Researcher: The target is a bacterial ArsR family transcriptional regulator.

Target sequence: MDYENAAELLKIMGHPTRLRILMHLKNENKCVKNIWESLSLPQANVSQHLILMKNKGILNSERKGSQICYFLNNKSVMNILKYLEGGSDGLNP

Starting nanobody, numbered sequentially along the chain: QVQLVESGGGLVQAGGSLRLSCAASGFTVSKEAMYWYRQAPGKEREWVAAIDGRDGHTEYADSVKGRFTISRDNAKNTVYLQMNSLKPEDTAVYYCYVELDGDYWGQGTQVTVSA

This is the structural model for those sequences.
């Protein structure tokens, strides 16, 4: 295991807003407008987190007309999200 | 030591242009997502633009799309904000920002747009 990269991944995921965004992108691509509308959060709040996660290799993006759409294709992140979703009564089942 | 220093602000007439600079030290600009924010008197700080360190992807707040351009010069470790077609509502203190092991802000540069 590359402990430095793994620690960085967990550090980036360790933000409530970023986790909410990742759960929305878990199974499908979404454009920036759809994300902030779904989360009822300001565009600025959502955009700063999306760009950071793209920069750190958690998300990728594509341009669709005048909008930018993001998608999650990191297997480690997907697996961590599945684990967290399954442990709703805490982080240790 | 991480440091961000903004410059290039000033007084300009509506319709005019300015270019802001953010000189960075203590980290490599081309490896990080870099941001511009602004804060008008009596308002909350708002996001303006961002540039991704990996592929240079840029995003903008709707209020500035088509008028502002974020860019960088990796050799100078500097981020720029080119502001065209300025309006009085663009009057604010403009801040450079990066998230590393914590939140790092510059001290800001004042932009004033007169009617």
């Amino acid at each position: 295991m590359d402990y430095e990269n793994a620690a960085e991944l967990l550090k980036i995921m360790g933000h409530p807003t970023r986790l909410r965004i990742l759960m929305h992108l878990k199974n499908e691509n979404k454009c920036v407008k759809n994300i902030w509308e779904s989360l009822s959060l300001p565009q600025a709040n959502v955009s700063q987190h999306l760009i950071l996660m793209k920069n750190k290799g958690i998300l990728n993006s594509e341009r669709k007309g005048s909008q930018i759409c993001y998608f999650l294709n990191n297997k480690s992140v997907m697996n961590i999200l599945k684990y967290l979703e399954g442990g709703s009564d805490g982080l240790n089942p | 030591q991480v440091q961000l220093v903004e410059s290039g602000g000033g007084l300009v007439q509506a319709g005019g242009s300015l270019r802001l600079s953010c000189a960075a030290s203590g980290f490599t600009v081309s490896k990080e997502a870099m941001y511009w924010y602004r804060q008008a008197p009596g308002k909350e700080r708002e996001w303006v633009a961002a540039i991704d360190g990996r592929d240079g992807h840029t995003e903008y707040a709707d209020s500035v799309k088509g008028r502002f351009t974020i860019s960088r010069d990796n050799a100078k470790n500097t981020v720029y904000l080119q502001m065209n077609s300025l309006k009085p509502e663009d009057t604010a203190v403009y801040y450079c920002y990066v998230e590393l092991d914590g939140d790092y802000w510059g001290q800001g540069t004042q932009v004033t747009v007169s009617a």

The structures and binding effects here are model predictions, so experiments might show something different.

What does Asp52Asn do in the binder's CDR2?

Modeller: Asp52 forms a salt bridge with target Lys54 and rests against Asn55. The mutation is predicted to weaken binding, so the starting design remains our reference. The variant has no reliable pose, but since asparagine keeps the size and drops the charge, losing the attraction to Lys54 is a likely cause.

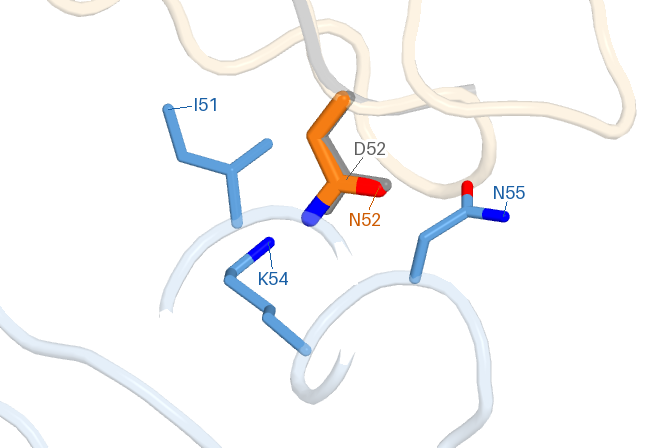
Asp52Asn overlaid on the reference pose, with the old side chain gray, the new one orange and target Ile51, Lys54 and Asn55 blue. Dashes in these pictures mark polar contacts in a single prediction; some don't hold up in repeat predictions, and the text doesn't count them.

Researcher: What about Asp55Glu with Glu59Asp, both in CDR2?

Modeller: Asp55 also pairs with target Lys54, while Glu59 lies against target Ile51, Ile68 and Tyr70 and hydrogen bonds to that tyrosine. The pair comes out behind in the prediction, with no dependable pose. Both charges survive, which suggests that reach matters, though this step cannot say at which position.

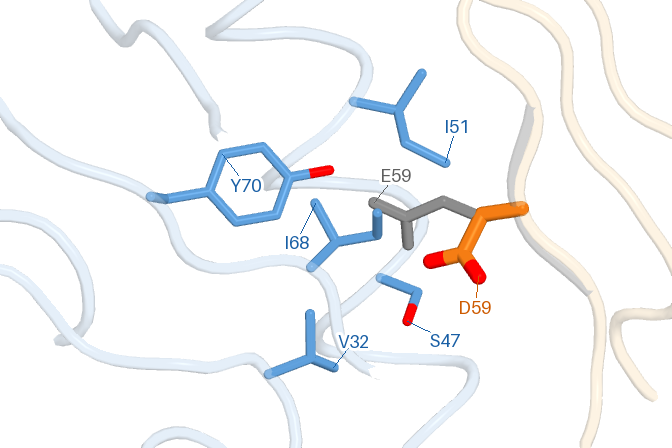
Glu59Asp overlaid on the reference pose, near target Ile51, Ile68 and Tyr70.

Researcher: How do Ala33Tyr in CDR1 and Ala50Tyr in CDR2 fare together?

Modeller: Ala33 touches target Asn55, and Ala50 touches target Ile51. Predicted binding is weaker. The binder's placement is uncertain, but there may be too little room against the target helix for one or both rings.

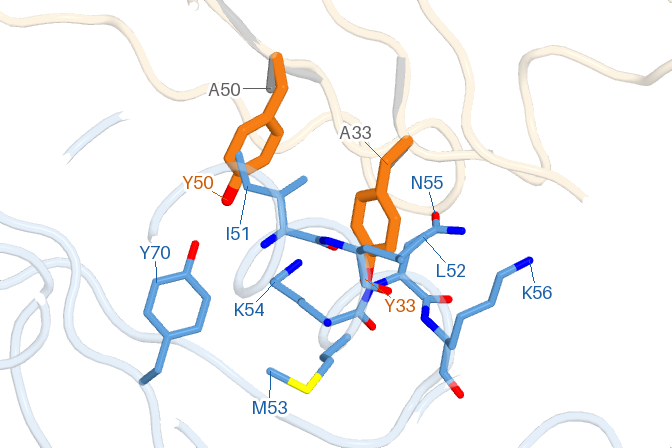
Ala33Tyr and Ala50Tyr overlaid on the reference pose, near target Ile51, Leu52 and Asn55.

Researcher: And Gly53Tyr in CDR2?

Modeller: The backbone of Gly53 hydrogen bonds to target Asn55. Tyrosine here is predicted to destabilize the complex. Without a trustworthy pose, I can only infer that the loop needs glycine's flexibility or small size.

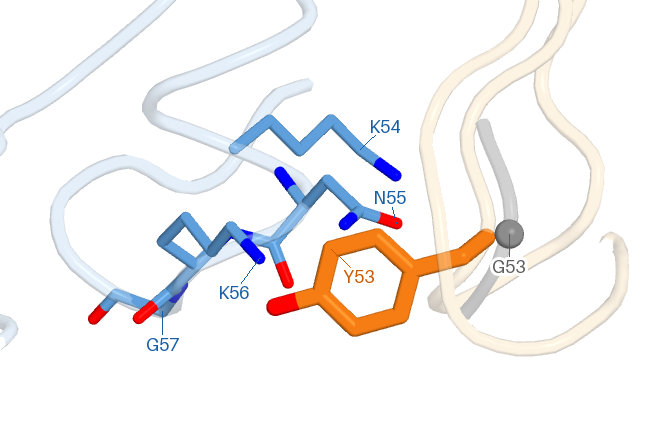
Gly53Tyr overlaid on the reference pose, beside target Lys54, Asn55 and Lys56.

Researcher: What happens with Lys31Tyr in CDR1?

Modeller: Lys31 also bonds to target Asn55 through its backbone. The mutation is predicted to be tolerated, with no clear gain, so the reference keeps lysine. The new contacts are uncertain, but a position that binds through its backbone may care little about its side chain.

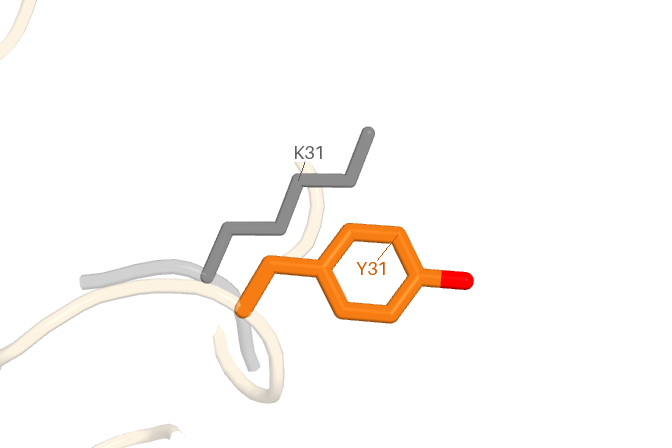
Lys31Tyr, with no target residue near enough to be drawn.

Researcher: The next step combines Glu32Asp and Tyr35Phe in CDR1. What follows?

Modeller: Glu32 makes a salt bridge with target Lys56. Tyr35 leans on target Gln48 and hydrogen bonds to the backbone of Gln48 and Leu52. Together the mutations are predicted to strengthen binding, and this design becomes the reference.

Asp32 keeps the salt bridge, and Phe35 sits against Gln48 and Leu52. Binder Trp47 gains contact with Gln48, and Asp52 gains a hydrogen bond to target Asn55, while the backbones of binder Gly53 and Arg54 lose theirs. A nonpolar ring may suit this patch because burying a hydroxyl is costly, but this step does not separate the two mutations.

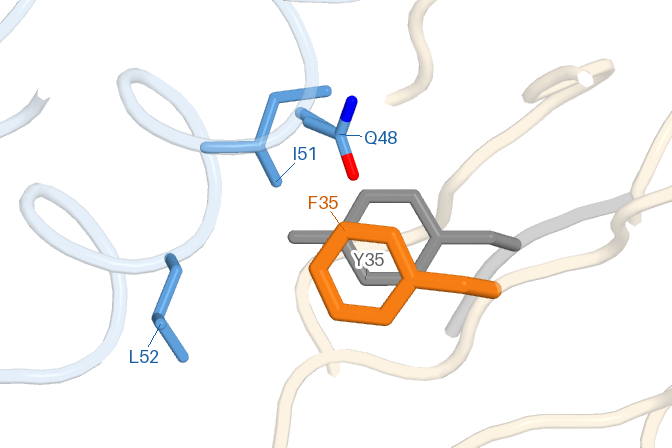
Tyr35Phe beside target Gln48, Ile51 and Leu52.

Researcher: From that reference, what does Asp32Asn do?

Modeller: Asp32 is paired with target Lys56. Predicted binding is about the same, and aspartate stays. Asn32 loses the salt bridge and only grazes target Asn55, so that bridge probably contributes little, as is common where water competes for the charges.

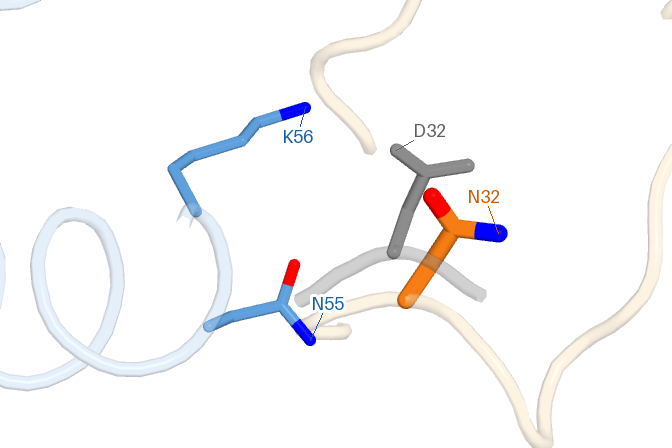
Asp32Asn near target Asn55 and Lys56.

Researcher: What about Asp101Glu in CDR3?

Modeller: Asp101 hardly reaches target Lys11. The variant comes out level in the prediction and is not carried forward. Glu101 makes a backbone hydrogen bond to Lys11, which apparently adds little overall.

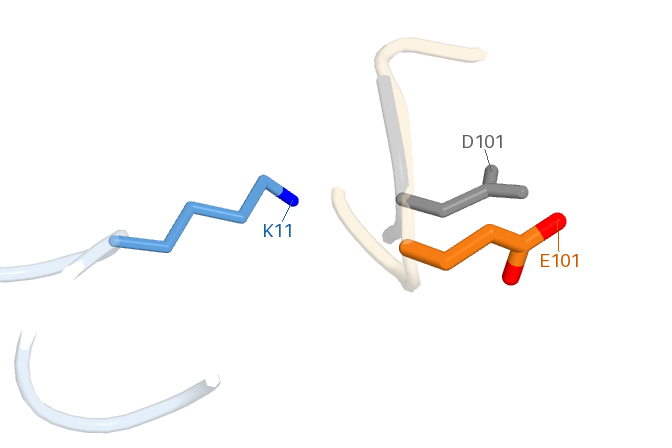
Asp101Glu beside target Lys11.

Researcher: How does Ala33Leu fare?

Modeller: Ala33 rests on target Asn55 and hydrogen bonds to it through the backbone. Leucine is predicted to be very damaging. No reliable pose emerges, and the likely explanation is that its side chain extends too far for the space beside the helix.

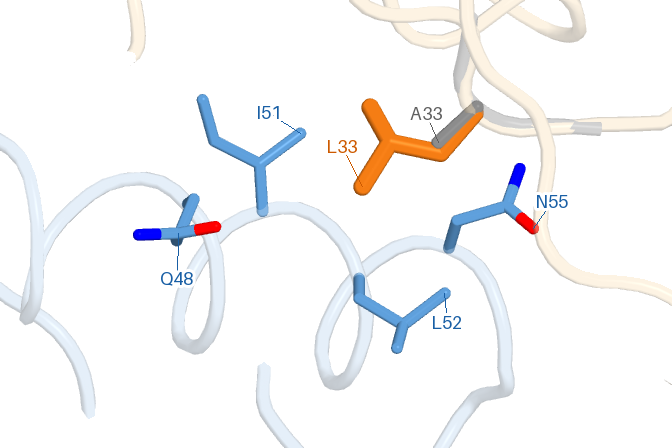
Ala33Leu overlaid on the reference pose, among target Gln48, Ile51, Leu52 and Asn55.

Researcher: And Asp32Leu together with Glu59Ile?

Modeller: Asp32 has its bridge to target Lys56, while Glu59 touches target Ile51 and hydrogen bonds to Tyr70. Predicted binding is far weaker, and the pose is unresolved. Removing the charge at 32 is tolerated with asparagine, so the cost more likely comes from leucine's hydrophobic bulk, from the change at 59, or from both.

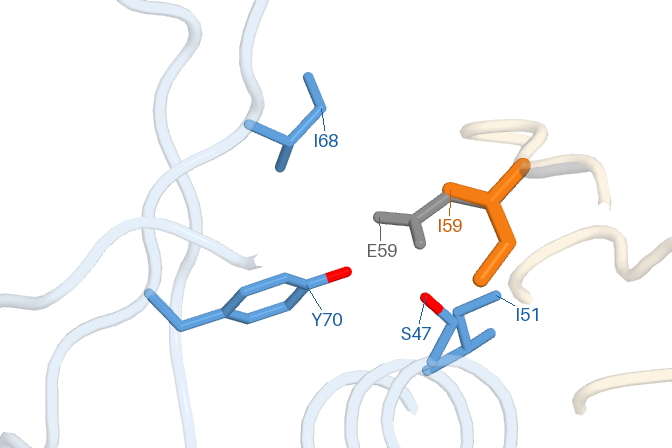
Glu59Ile overlaid on the reference pose, near target Ser47, Ile51, Ile68 and Tyr70.

Researcher: What does His57Gly do in CDR2?

Modeller: His57 lies against Ile68, on a target strand. The mutation is predicted to leave binding much as it is, and the reference retains histidine. Gly57 has no lasting target contact, but binder Glu59 now meets Ile68, which may compensate.

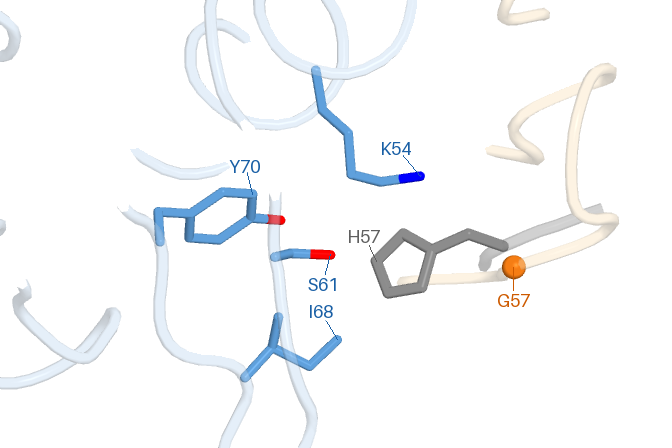
His57Gly near target Lys54, Ile68 and Tyr70.

Researcher: What about Glu59Asp on its own?

Modeller: Glu59 contacts target Ile51 and bonds to Tyr70. Shortening it is predicted to be advantageous, so Asp59 joins Asp32 and Phe35 in the reference. It keeps the Ile51 contact and loses the hydrogen bond, so the contacts do not explain the gain. The result does cast suspicion on Asp55Glu in the earlier pairing, although the background differs.

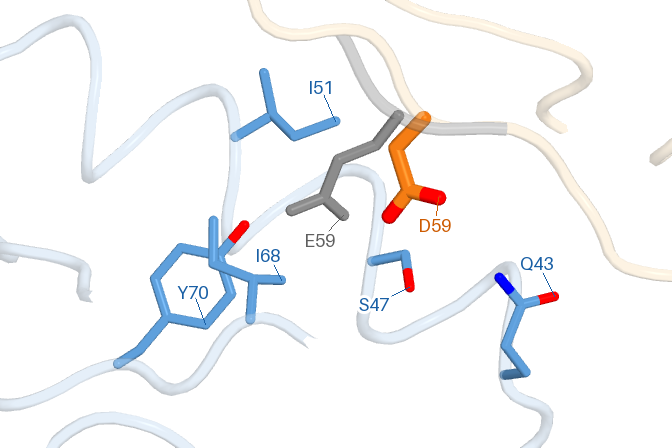
Glu59Asp among target Gln43, Ser47, Ile51, Ile68 and Tyr70.

Researcher: What happens with Phe35Tyr, which restores the starting residue?

Modeller: Phe35 presses against target Gln48 and Leu52. The tyrosine variant comes out far behind in the prediction and cannot be placed with confidence. Only a hydroxyl is added, so this isolates a preference for phenylalanine, plausibly because the hydroxyl crowds the helix or sheds water without enough return.

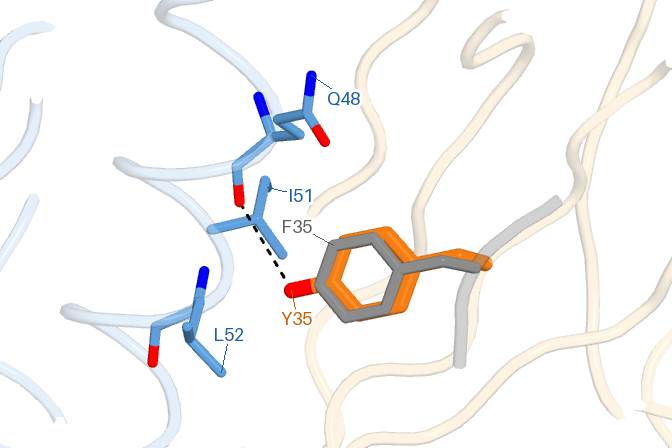
Phe35Tyr beside target Gln48, Ile51 and Leu52.

Researcher: How about Ala50Tyr with Glu99Ile in CDR3?

Modeller: Ala50 touches target Ile51. In this reference, Glu99 forms a salt bridge with target Lys11, contacts Ile12 and Leu52, makes a backbone hydrogen bond to Lys56 and sits near the like charge of Glu8. The pair is predicted to destabilize the complex greatly, leaving no dependable pose. Both steps containing Ala50Tyr fall behind, which fits crowding there, but neither isolates it, and losing the acid at 99 may also matter.

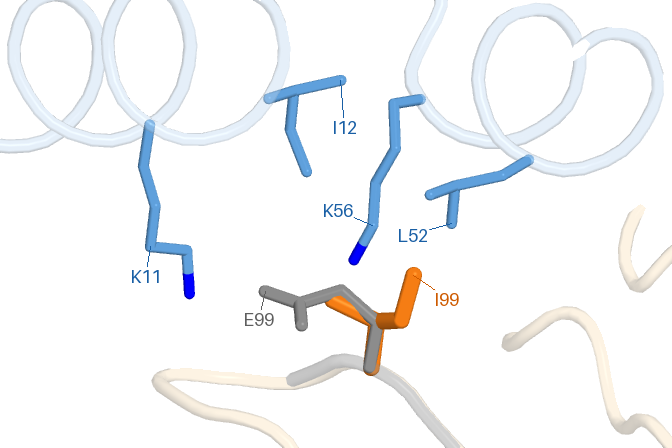
Glu99Ile overlaid on the reference pose, near target Lys11, Ile12, Leu52 and Lys56.

Researcher: What is the effect of Asp55Ser?

Modeller: Asp55 forms a salt bridge with target Lys54. Serine is predicted to weaken binding sharply. Its contacts are uncertain, but a short neutral side chain cannot replace that charge pair. Taken with Asp52Asn, this suggests that Lys54 is best met by both acids.

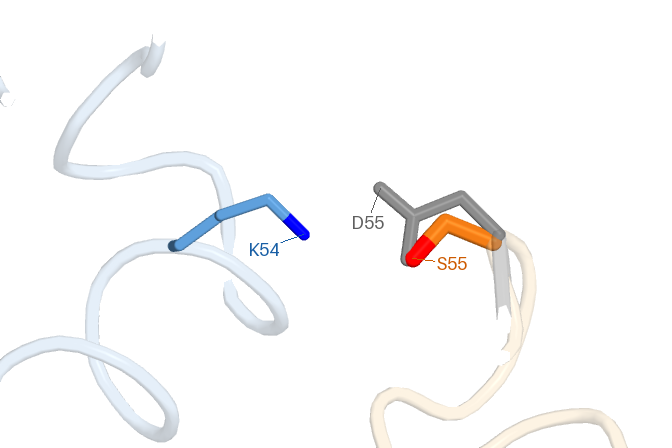
Asp55Ser overlaid on the reference pose, beside target Lys54.

Researcher: And Arg54Thr with Asp59Val, both in CDR2?

Modeller: Binder Arg54 lies along target Asn55 and hydrogen bonds to its backbone, while Asp59 touches target Ile51. The combination is predicted to be damaging.

Thr54 only brushes target Lys54 and Asn55, and Val59 still meets Ile51. Binder Phe35 and Asp52 gain contact with Ile51, Glu99 trades its contact with target Leu52 for a bridge to Lys56, and Lys31 loses its bond to Asn55. A looser hold on Asn55 or the missing acid at 59 could outweigh the gains.

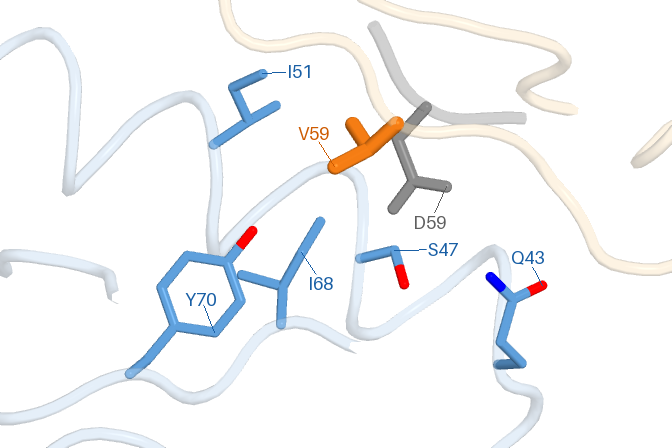
Asp59Val near target Ser47, Ile51 and Tyr70.

Researcher: What does Ala33Val do?

Modeller: Ala33 still touches target Asn55 and bonds to it through the backbone. Valine comes out ahead in the prediction and enters the reference. Val33 nestles against target Ile51, Leu52 and Asn55, and binder Asp52 also reaches Ile51. Binder Arg54 loses its bond to Asn55, while Asp59 and Glu99 ease away from Ile51 and Leu52, respectively. Valine's compact branch probably fills a shallow hydrophobic space that cannot take the longer leucine.

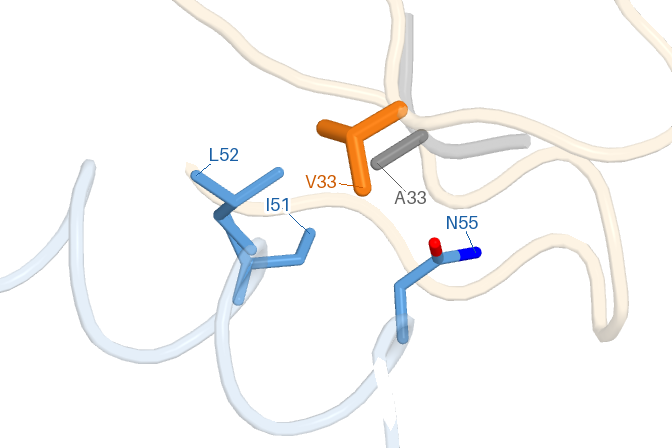
Ala33Val beside target Ile51, Leu52 and Asn55.

Researcher: What about Asp55Glu with Asp59Pro?

Modeller: Asp55 pairs with target Lys54, and Asp59 now only skims target Gln43, Ser47 and Ile51. Predicted binding is much weaker, so neither mutation is kept.

Glu55 retains the salt bridge, and Pro59 contacts Ile51, as do binder Phe35 and Trp47. However, Val33 loses target Leu52, Phe35 loses target Gln48, Lys31 loses its bond to target Asn55, and Glu99 approaches the like charge of target Glu8. The longer acid or proline's constrained backbone may shift the whole interface, but their effects cannot be separated.

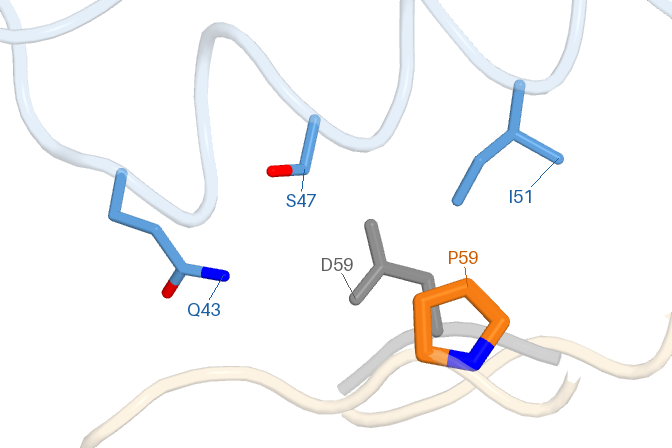
Asp59Pro near target Gln43, Ser47 and Ile51.

Researcher: Which design is best overall?

Modeller: It carries Glu32Asp, Ala33Val, Tyr35Phe and Glu59Asp. Its predicted binding is far stronger than that of the start, and its interface is modelled with confidence.

Final sequence: QVQLVESGGGLVQAGGSLRLSCAASGFTVSKDVMFWYRQAPGKEREWVAAIDGRDGHTDYADSVKGRFTISRDNAKNTVYLQMNSLKPEDTAVYYCYVELDGDYWGQGTQVTVSA

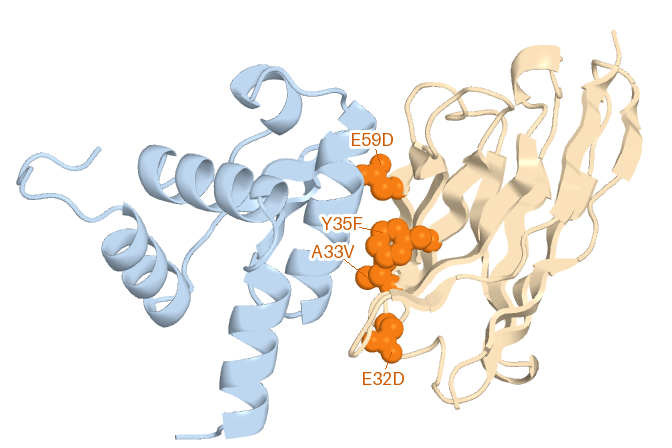
The whole final complex, with the target pale blue, the binder pale orange and the side chains that differ from the start as orange spheres.

Researcher: What does this target want from a binder?

Modeller: The predictions favor closely fitted nonpolar side chains against the target helix bearing Gln48, Ile51, Leu52 and Asn55, namely valine at binder position 33 and phenylalanine at 35. They also favor aspartates at 52 and 55 facing target Lys54, glycine at 53, and aspartate at 59, although the reason for that last preference is unclear.

Binder Tyr37, Trp47, Tyr60 and Asp62 add framework contacts between target Gln43 and Gln48, but no step varies them. Binder Ala50 touches target Ile51, and Glu99 pairs with target Arg18 in the final model, though its partners vary. Both seem worth keeping, on evidence from paired mutations only. Positions 31, 32, 57 and 101 each tolerate the single replacement tried.

The predictions disfavor leucine at 33, tyrosine at 35 or 53, and neutralizing either acid beside target Lys54. With less certainty, they also argue against tyrosine at 33 or 50, glutamate at 55, and a hydrophobic residue or proline at 59.